# Designing a minibinder for a YqcC family protein

The target is a YqcC family protein from Pseudomonadota.

Target sequence: MRHREEIILQITDAIEGELRRLELWELHTPAPEALLSEQPFCFDTLTFTQWLQWIFLVRVRKTITNGLPLPTRSDIHPLAEHVFADLDFDSAALLKSIKRFDRAISQSPDDTGSP

Starting binder: DLDKKDKKKRKERLKELALRFFAKLMRALETIREEAKKNGGKYTESLKEEIAEIKEEFMKEFKKVLRDLGVDDKDIDEIFDEVEKIFENAAFAQ

Structure prediction before any mutation:
């Protein structure tokens, strides 16, 4: 596993930690129908934090552990800012972790692999 | 180059407007998601139709707001392209 992928996994742990601290982490999976939405972020069937837990974190972790290529760009933070602005909870650390994820994904892989 | 800078600023403002609308759309669907949750997570055909109507109405209102702000149809198409890029760039949102 590359150093960049280790950092990304640590960021996913931080995102999960914030979801748990904020009492947004769900114990029971949504109905399968809700997880199969064809809409971006499953916006018709999932809240944004449900999408983070059940779609986003699952896919990122699976991609890294299976040795599959990560996307080359990520820009989740701007939407997260607008979604959380209307909610009454302490989102600052969660937003920071999401921004760290976007930056880590957008970082060139060649920079981290240089001897 | 001022023209390049001005076009980039306009694009970012239109992107921000689009993101605000999507956040509002997500909130508007909260009642339907709560109803599905009470129904064992099942999305009945009635709920699916209501989602489609709300989504369609929001997209219609969004286009109206853009036109009222003086955004022509070409620029409206650009805004939807920018929003799609956000989703494509959101790792796994597609």
């Amino acid at each position: 596993m590359r150093h960049r992928e280790e950092i990304i996994l640590q960021i996913t742990d931080a995102i999960e930690g914030e979801l748990r601290r904020l009492e947004l982490w769900e114990l029971h999976t949504p109905a399968p129908e809700a997880l199969l939405s064809e809409q971006p972020f499953c916006f018709d069937t999932l809240t944004f934090t449900q999408w983070l837990q059940w779609i986003f974190l699952v896919r990122v972790r699976k991609t890294i552990t299976n040795g599959l290529p990560l996307p080359t760009r990520s820009d989740i933070h701007p939407l997260a800012e607008h979604v959380f602005a209307d909610l009454d909870f302490d989102s600052a650390a969660l937003l920071k972790s999401i921004k760290r994820f976007d930056r880590a994904i957008s970082q060139s892989p060649d920079d981290t692999g240089s001897p | 180059d001022l023209d390049k800078k001005d076009k980039k600023k306009r694009k970012e403002r239109l992107k921000e407007l689009a993101l605000r609308f999507f956040a509002k759309l997500m909130r508007a669907l909260e009642t339907i998601r709560e109803e599905a949750k009470k129904n064992g997570g099942k999305y009945t055909e009635s709920l699916k139709e209501e989602i489609a109507e709300i989504k369609e109405e929001f997209m219609k209102e969004f286009k109206k707001v853009l036109r009222d702000l003086g955004v022509d149809d070409k620029d409206i198409d650009e805004i939807f392209d920018e929003v799609e890029k956000i989703f494509e760039n959101a790792a796994f949102a597609q």

All structures and binding outcomes here are computed predictions, not laboratory measurements.

## The helical face and the Phe43 loop

Problem 1. Binder Lys15 forms a salt bridge with target Asp75, and binder Phe92 rests on target Arg59, Val60 and Pro71. Is K15H/F92Y likely to harm binding?

Solution. Yes, likely harmful. No reliable pose emerges, and neither substitution can be singled out. The starting design remains the template, the best design so far.

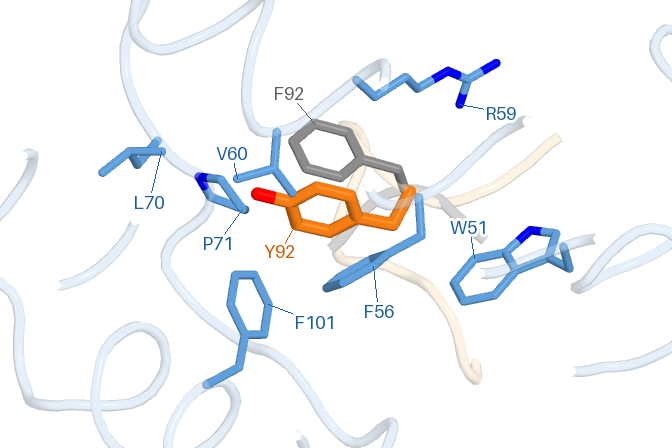
F92Y near target Arg59, Val60 and Pro71, with the old side chain gray, the new one orange and target residues blue. Throughout, dashed lines are the polar contacts of just the one model drawn; the text goes by what most predictions agree on, which may be fewer bonds.

Problem 2. Binder Arg20 lies against target His82, while the terminal Gln94 grazes target Arg59. Would R20K/Q94N tighten or loosen the grip?

Solution. Tighten it, the prediction says, making this the template. Lys20 keeps the His82 contact, Asn94 hydrogen-bonds to target Ser37's backbone, and binder Phe22 settles onto target Phe43 and Leu79. Either substitution could be responsible.

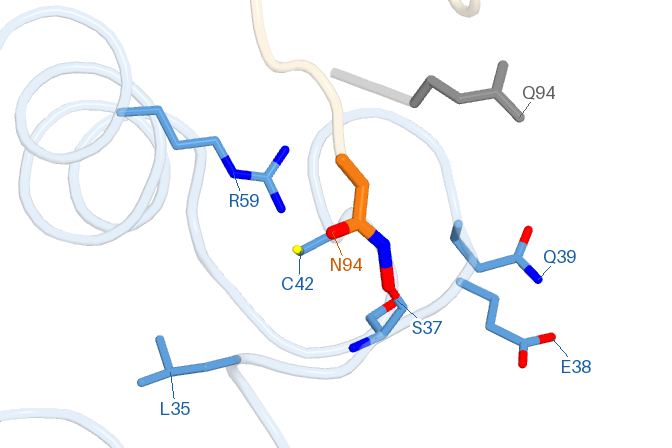
Q94N near target Ser37, Gln39 and Arg59.

Problem 3. Binder Leu29, in helix 1, touches target Phe43 and Asp44. How does L29W change binding?

Solution. It sharply erodes predicted binding, leaving no dependable pose, and is dropped. Tryptophan is probably too bulky beside this loop.

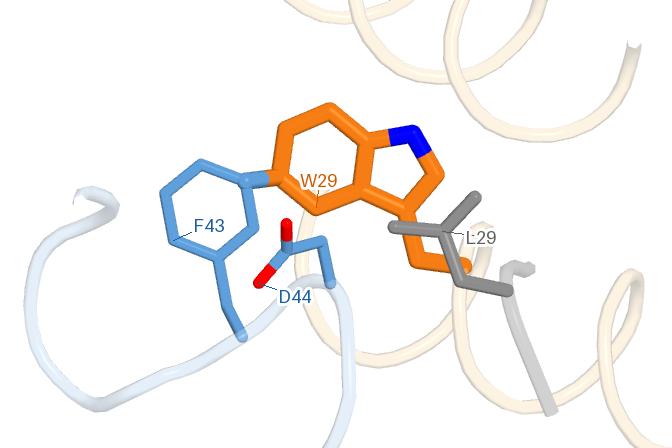
L29W beside target Phe43 and Asp44.

Problem 4. Binder Phe92, in helix 3, covers target Arg59, Val60 and Pro71. Does F92H bring stronger binding than the template's?

Solution. No, predicted binding weakens greatly, and the template stays. The pose is uncertain, but this largely nonpolar patch may dislike a more polar ring, which would fit round 1 too.

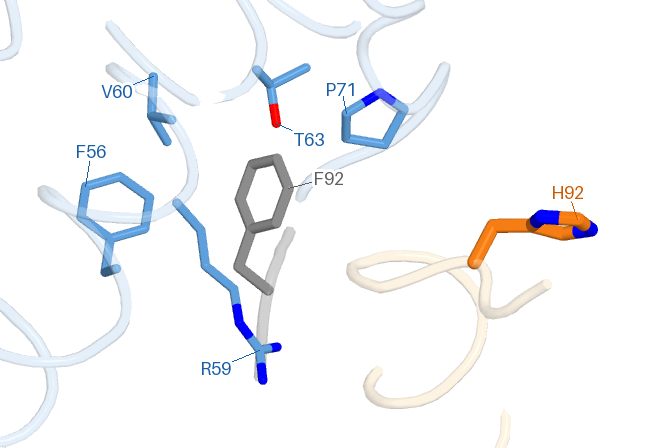
F92H laid onto the earlier design's pose, near target Arg59, Val60 and Pro71.

Problem 5. Binder Leu29 still leans on target Phe43 and Asp44. After L29S, does the binder attach better?

Solution. Yes, it is predicted to attach better and becomes the template. Ser29 still touches Phe43 and now hydrogen-bonds to its backbone. A small polar side chain seems well suited to this exposed stretch of main chain.

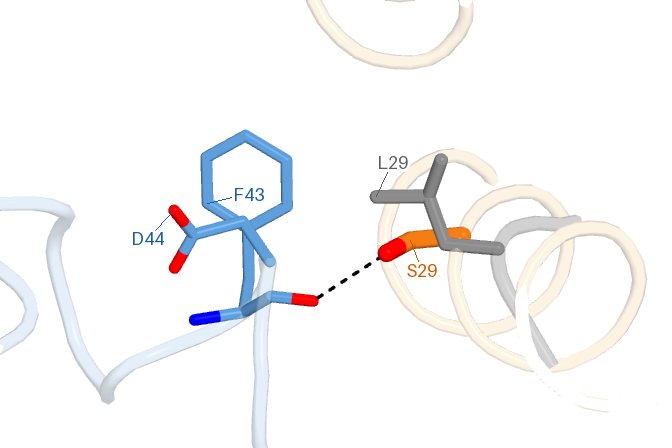
L29S beside target Phe43 and Asp44.

Problem 6. Binder Ala23 sits against target His82 and Val83. Is A23V likely to be harmful?

Solution. No, likely neutral, and it is not kept. Valine touches the same residues, while binder Met26 trades target Leu79 for Val83. The added bulk apparently only reshuffles the packing.

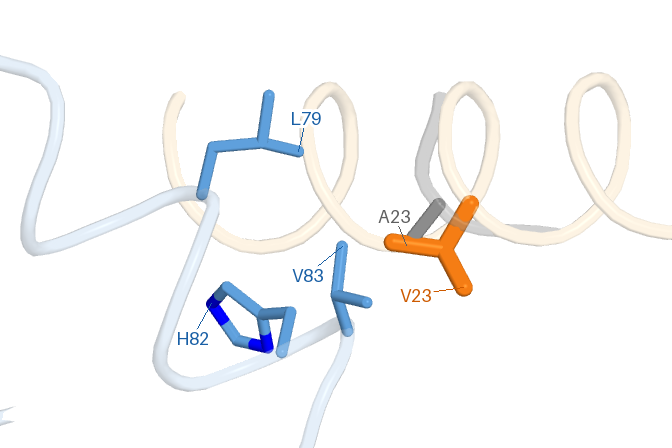
A23V near target Leu79, His82 and Val83.

Problem 7. Binder Phe22 nestles among target Pro40, Phe41, Phe43 and Leu79. Would F22Y tighten or loosen the hold?

Solution. Loosen it, as modelled, so Phe22 stays. Tyrosine only brushes Pro40, Phe41 and Leu79, probably because this greasy cluster accommodates a hydroxyl poorly.

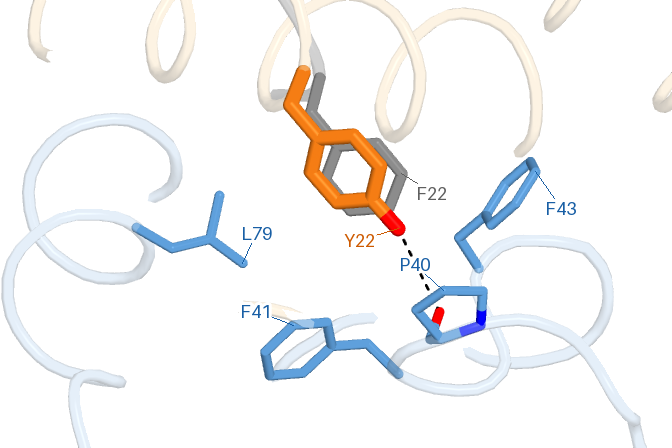
F22Y among target Pro40, Phe41, Phe43 and Leu79.

Problem 8. Binder Leu25 and Ser29 both meet target Phe43, and binder Ala91's backbone hydrogen-bonds to target Arg59. What does L25I/S29I/A91S do to binding?

Solution. It badly erodes predicted binding and is discarded, with no trustworthy pose. Isoleucine cannot make serine's side-chain hydrogen bond, though the other substitutions may contribute.

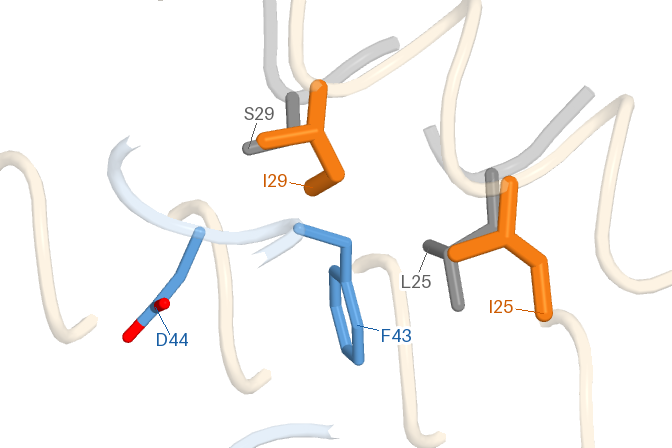
S29I and L25I near target Phe43 and Asp44.

Problem 9. Binder Lys15 pairs with target Asp75, Leu25 touches target Phe43, and Ala91 bonds to target Arg59. Does K15F/L25V/A91L strengthen binding?

Solution. No, computed binding is far weaker, and the template stands. Val25 keeps Phe43, Phe15 merely skims target Arg73, and Leu91 reaches target Phe56, Pro71 and Phe101. Losing the salt bridge and backbone bond may outweigh this new packing.

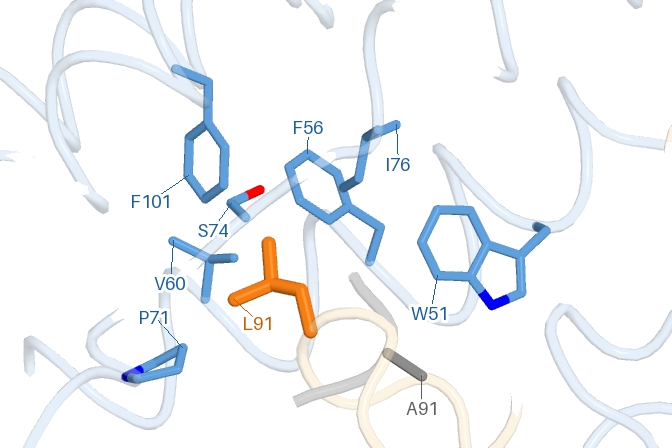
A91L near target Phe56, Pro71 and Phe101.

Problem 10. Binder Ser29 bonds to target Phe43's backbone, and binder Ala90 lies on target Phe41. Does S29D/A90N help the binder attach?

Solution. No, it is expected to attach far less well and is set aside. No convincing pose appears. Aspartate could be repelled by target Asp44, or asparagine could fit poorly against Phe41.

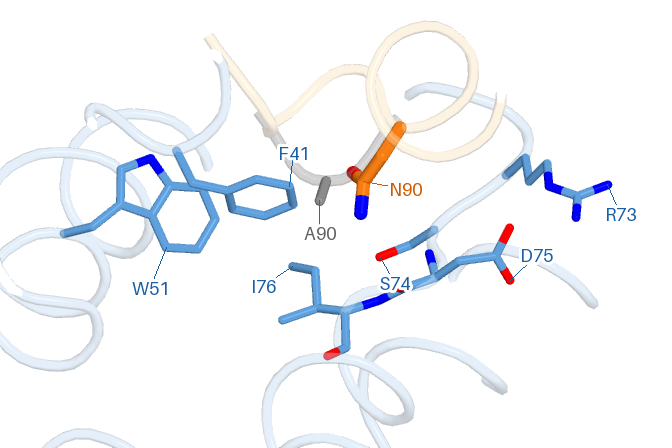
A90N near target Phe41, Trp51 and Asp75.

## The Phe56 pocket and the central contacts

Problem 11. Binder Ala93, near the end of helix 3, has no steady target contact in the template. Is A93W likely to hurt binding?

Solution. No, likely beneficial, and it is carried forward. Trp93 lies against target Phe56, Arg59, Val60, Pro71 and Phe101, while binder Phe92 gives up Val60. The large ring probably buries hydrophobic surface that alanine could not reach.

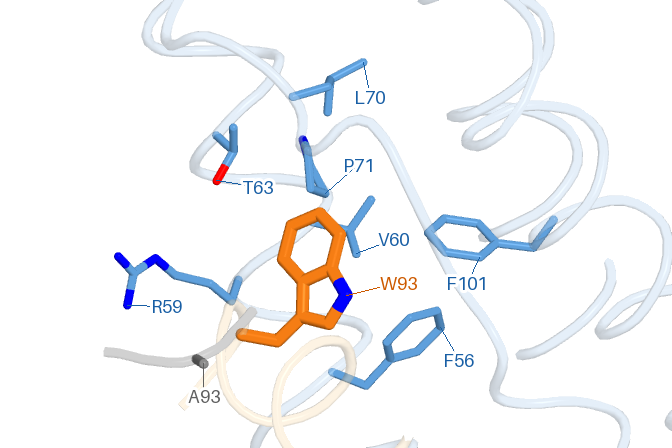
A93W near target Phe56, Val60, Pro71 and Phe101, with the old binder laid onto the new pose.

Problem 12. Binder Phe22 sits among target Pro40, Phe41, Phe43 and Leu79, and Ala23 meets target His82 and Val83. Binder Lys55 hydrogen-bonds to target Gln39 and touches Phe43. Would F22M/A23G/K55S tighten or loosen the grip?

Solution. Loosen it greatly, by prediction, so the template holds. Met22 and Gly23 hardly reach the target, and Ser55 has no lasting contact. The combined loss of packing is the likely cause.

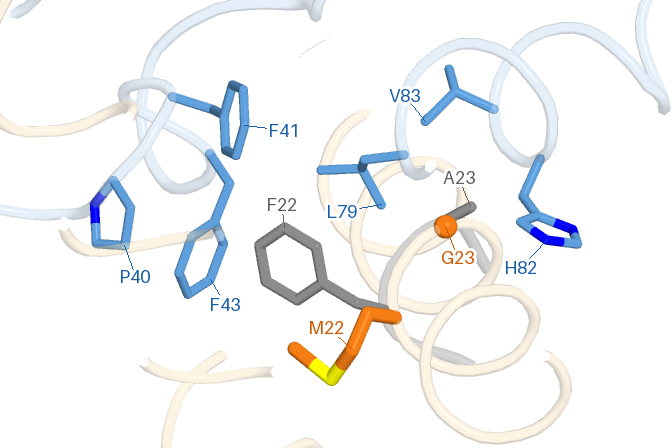
F22M and A23G near target Phe41, Phe43, Leu79 and Val83.

Problem 13. Binder Arg27 grazes target Asp86 and Leu87, and Lys55 meets target Gln39 and Phe43. Binder Asn89 touches target Arg73 and hydrogen-bonds to Asp75. How does R27H/K55L/N89Y affect binding?

Solution. It boosts predicted binding, giving a new template. His27 makes no steady contact, Leu55 covers target Pro40 and Phe43, and Tyr89 rests on target Arg73 and Ser74. Binder Lys24 also gains a salt bridge to target Asp86. Broader packing may repay the lost hydrogen bonds, but no substitution is isolated.

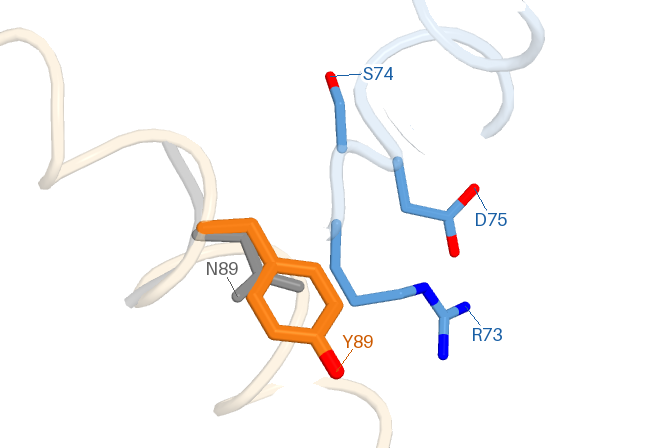
N89Y beside target Arg73, Ser74 and Asp75.

## Around the hydrophobic center

Problem 14. Binder Glu35, in helix 1, has no stable contact with the target. Does E35R yield stronger binding?

Solution. No, predicted binding weakens, and Glu35 stays. Arginine makes no steady contact either, so the contacts do not explain the result.

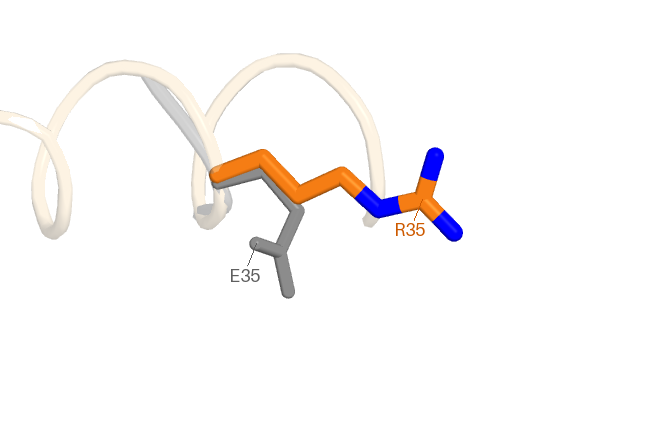
E35R, with no target residue close enough to draw.

Problem 15. Binder Phe87, in helix 3, lies over target Pro40 and Phe41. After F87L, does the binder attach better?

Solution. No, the modelled attachment is poorer, and Phe87 stays. Leucine touches the same residues, but binder Phe22 loses Pro40 and binder Ile86 loses Phe41. The aromatic ring may help organize its neighbors.

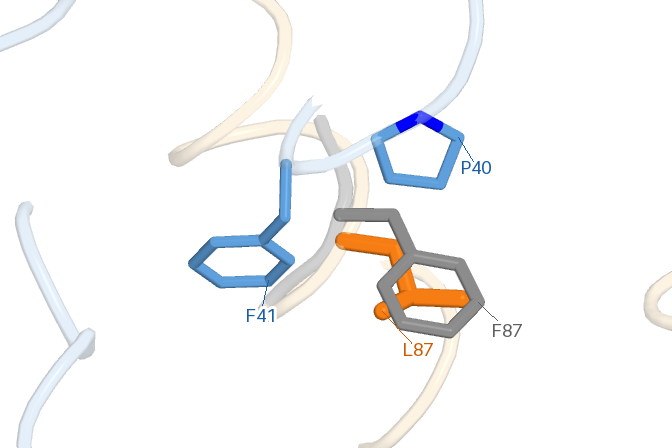
F87L against target Pro40 and Phe41.

Problem 16. Binder Ala23 still faces target His82 and Val83. On the present template, is A23V likely to be harmful?

Solution. Yes, likely harmful, and it is rejected. Valine keeps both contacts, but binder Glu16 loses its hydrogen bonds to His82, and Lys24 loses its salt bridge. Bulk tolerated in round 6 may now disturb polar contacts acquired since.

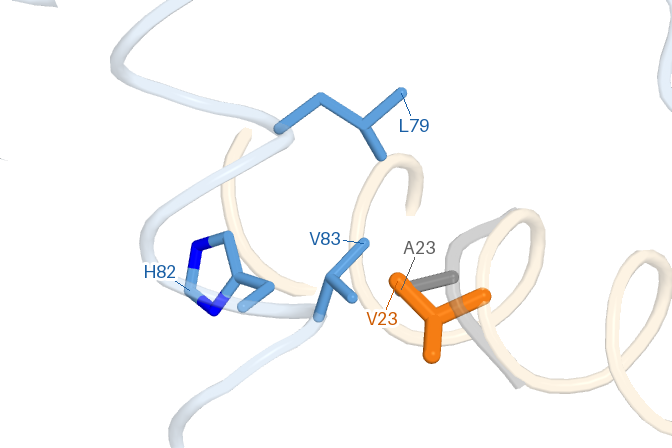
A23V near target Leu79, His82 and Val83.

Problem 17. Binder Leu19 rests on target Pro78, and Ala23 on target His82 and Val83. Would L19N/A23V tighten or loosen the hold?

Solution. Loosen it markedly, in the prediction, so neither is kept. Asn19 touches Pro78 and His82, Val23 retains its partners, and the same Glu16 and Lys24 bonds vanish. The drop exceeds that of A23V alone, suggesting that asparagine is a poor cover for proline's nonpolar ring.

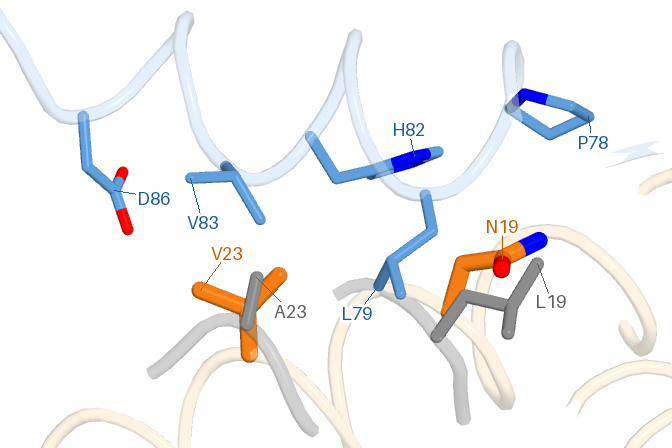
A23V and L19N near target Pro78, His82 and Val83.

Problem 18. Binder Leu19 touches target Pro78, Glu30 touches target Thr47, and Leu55 covers target Pro40 and Phe43. How does L19N/E30Q/L55K change binding?

Solution. It erodes predicted binding, and the template is unchanged. Asn19 hydrogen-bonds to target Leu79's backbone, Gln30 keeps Thr47, and Lys55 regains target Gln39 but loses Pro40. The new hydrogen bonds may not make up for removing the leucines.

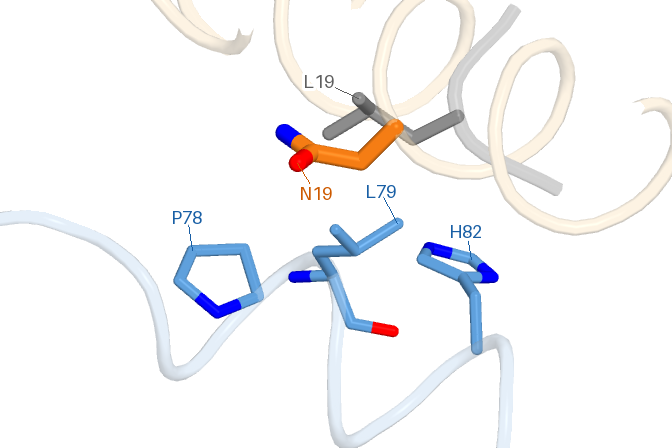
L19N near target Pro78, Leu79 and His82.

Problem 19. Binder Asn94 now hydrogen-bonds to target Trp51. Does N94D bring stronger binding?

Solution. No, computed binding weakens, and Asn94 stays. Aspartate keeps that bond and adds one from its backbone to target Arg59, so contacts alone do not explain the loss. Placing a charge here may be costly.

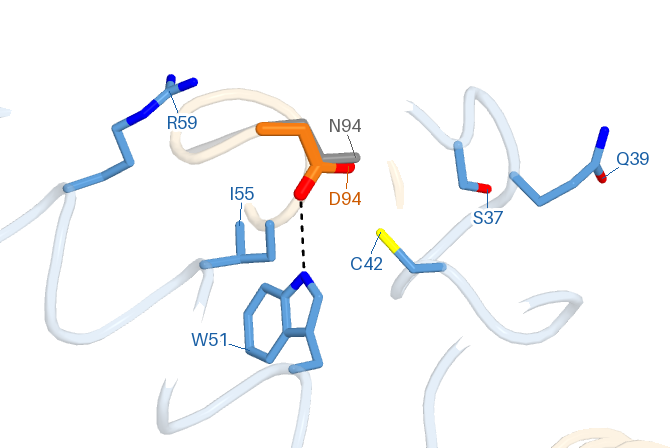
N94D near target Trp51 and Arg59.

## The whole interface

The best design comes from round 13 and carries R20K/R27H/L29S/K55L/N89Y/A93W/Q94N. It is predicted to bind far better than the start, with a confidently modelled interface.

Final binder: DLDKKDKKKRKERLKELALKFFAKLMHASETIREEAKKNGGKYTESLKEEIAEILEEFMKEFKKVLRDLGVDDKDIDEIFDEVEKIFEYAAFWN

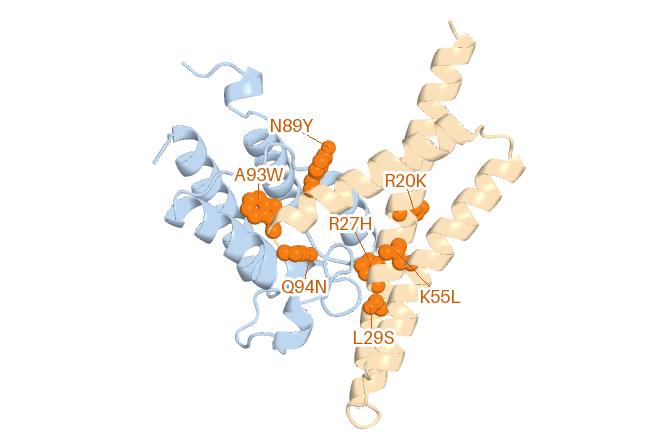
The final complex, with the target pale blue, the binder pale orange and side chains that differ from the start as orange spheres.

The predictions favor nonpolar cover for two target regions. Around target Pro40, Phe41, Phe43 and Leu79, that means binder Phe22 and Phe87, supported by Met26 and probably Leu55. At the pocket of target Phe56, Val60, Pro71 and Phe101, it means a large aromatic, binder Trp93, with Phe92 alongside.

Elsewhere they favor a small, uncharged hydrogen-bonding residue at binder position 29, alanine at 23, probably leucine at 19, and a neutral amide at 94. Binder Glu16, Lys24 and Arg33 add polar links to target His82, Asp86 and the Phe43 loop backbone.

They disfavor more polar rings at binder positions 22 and 92, extra bulk at 23 and 29, a smaller side chain at 87, aspartate at 94 and arginine at 35.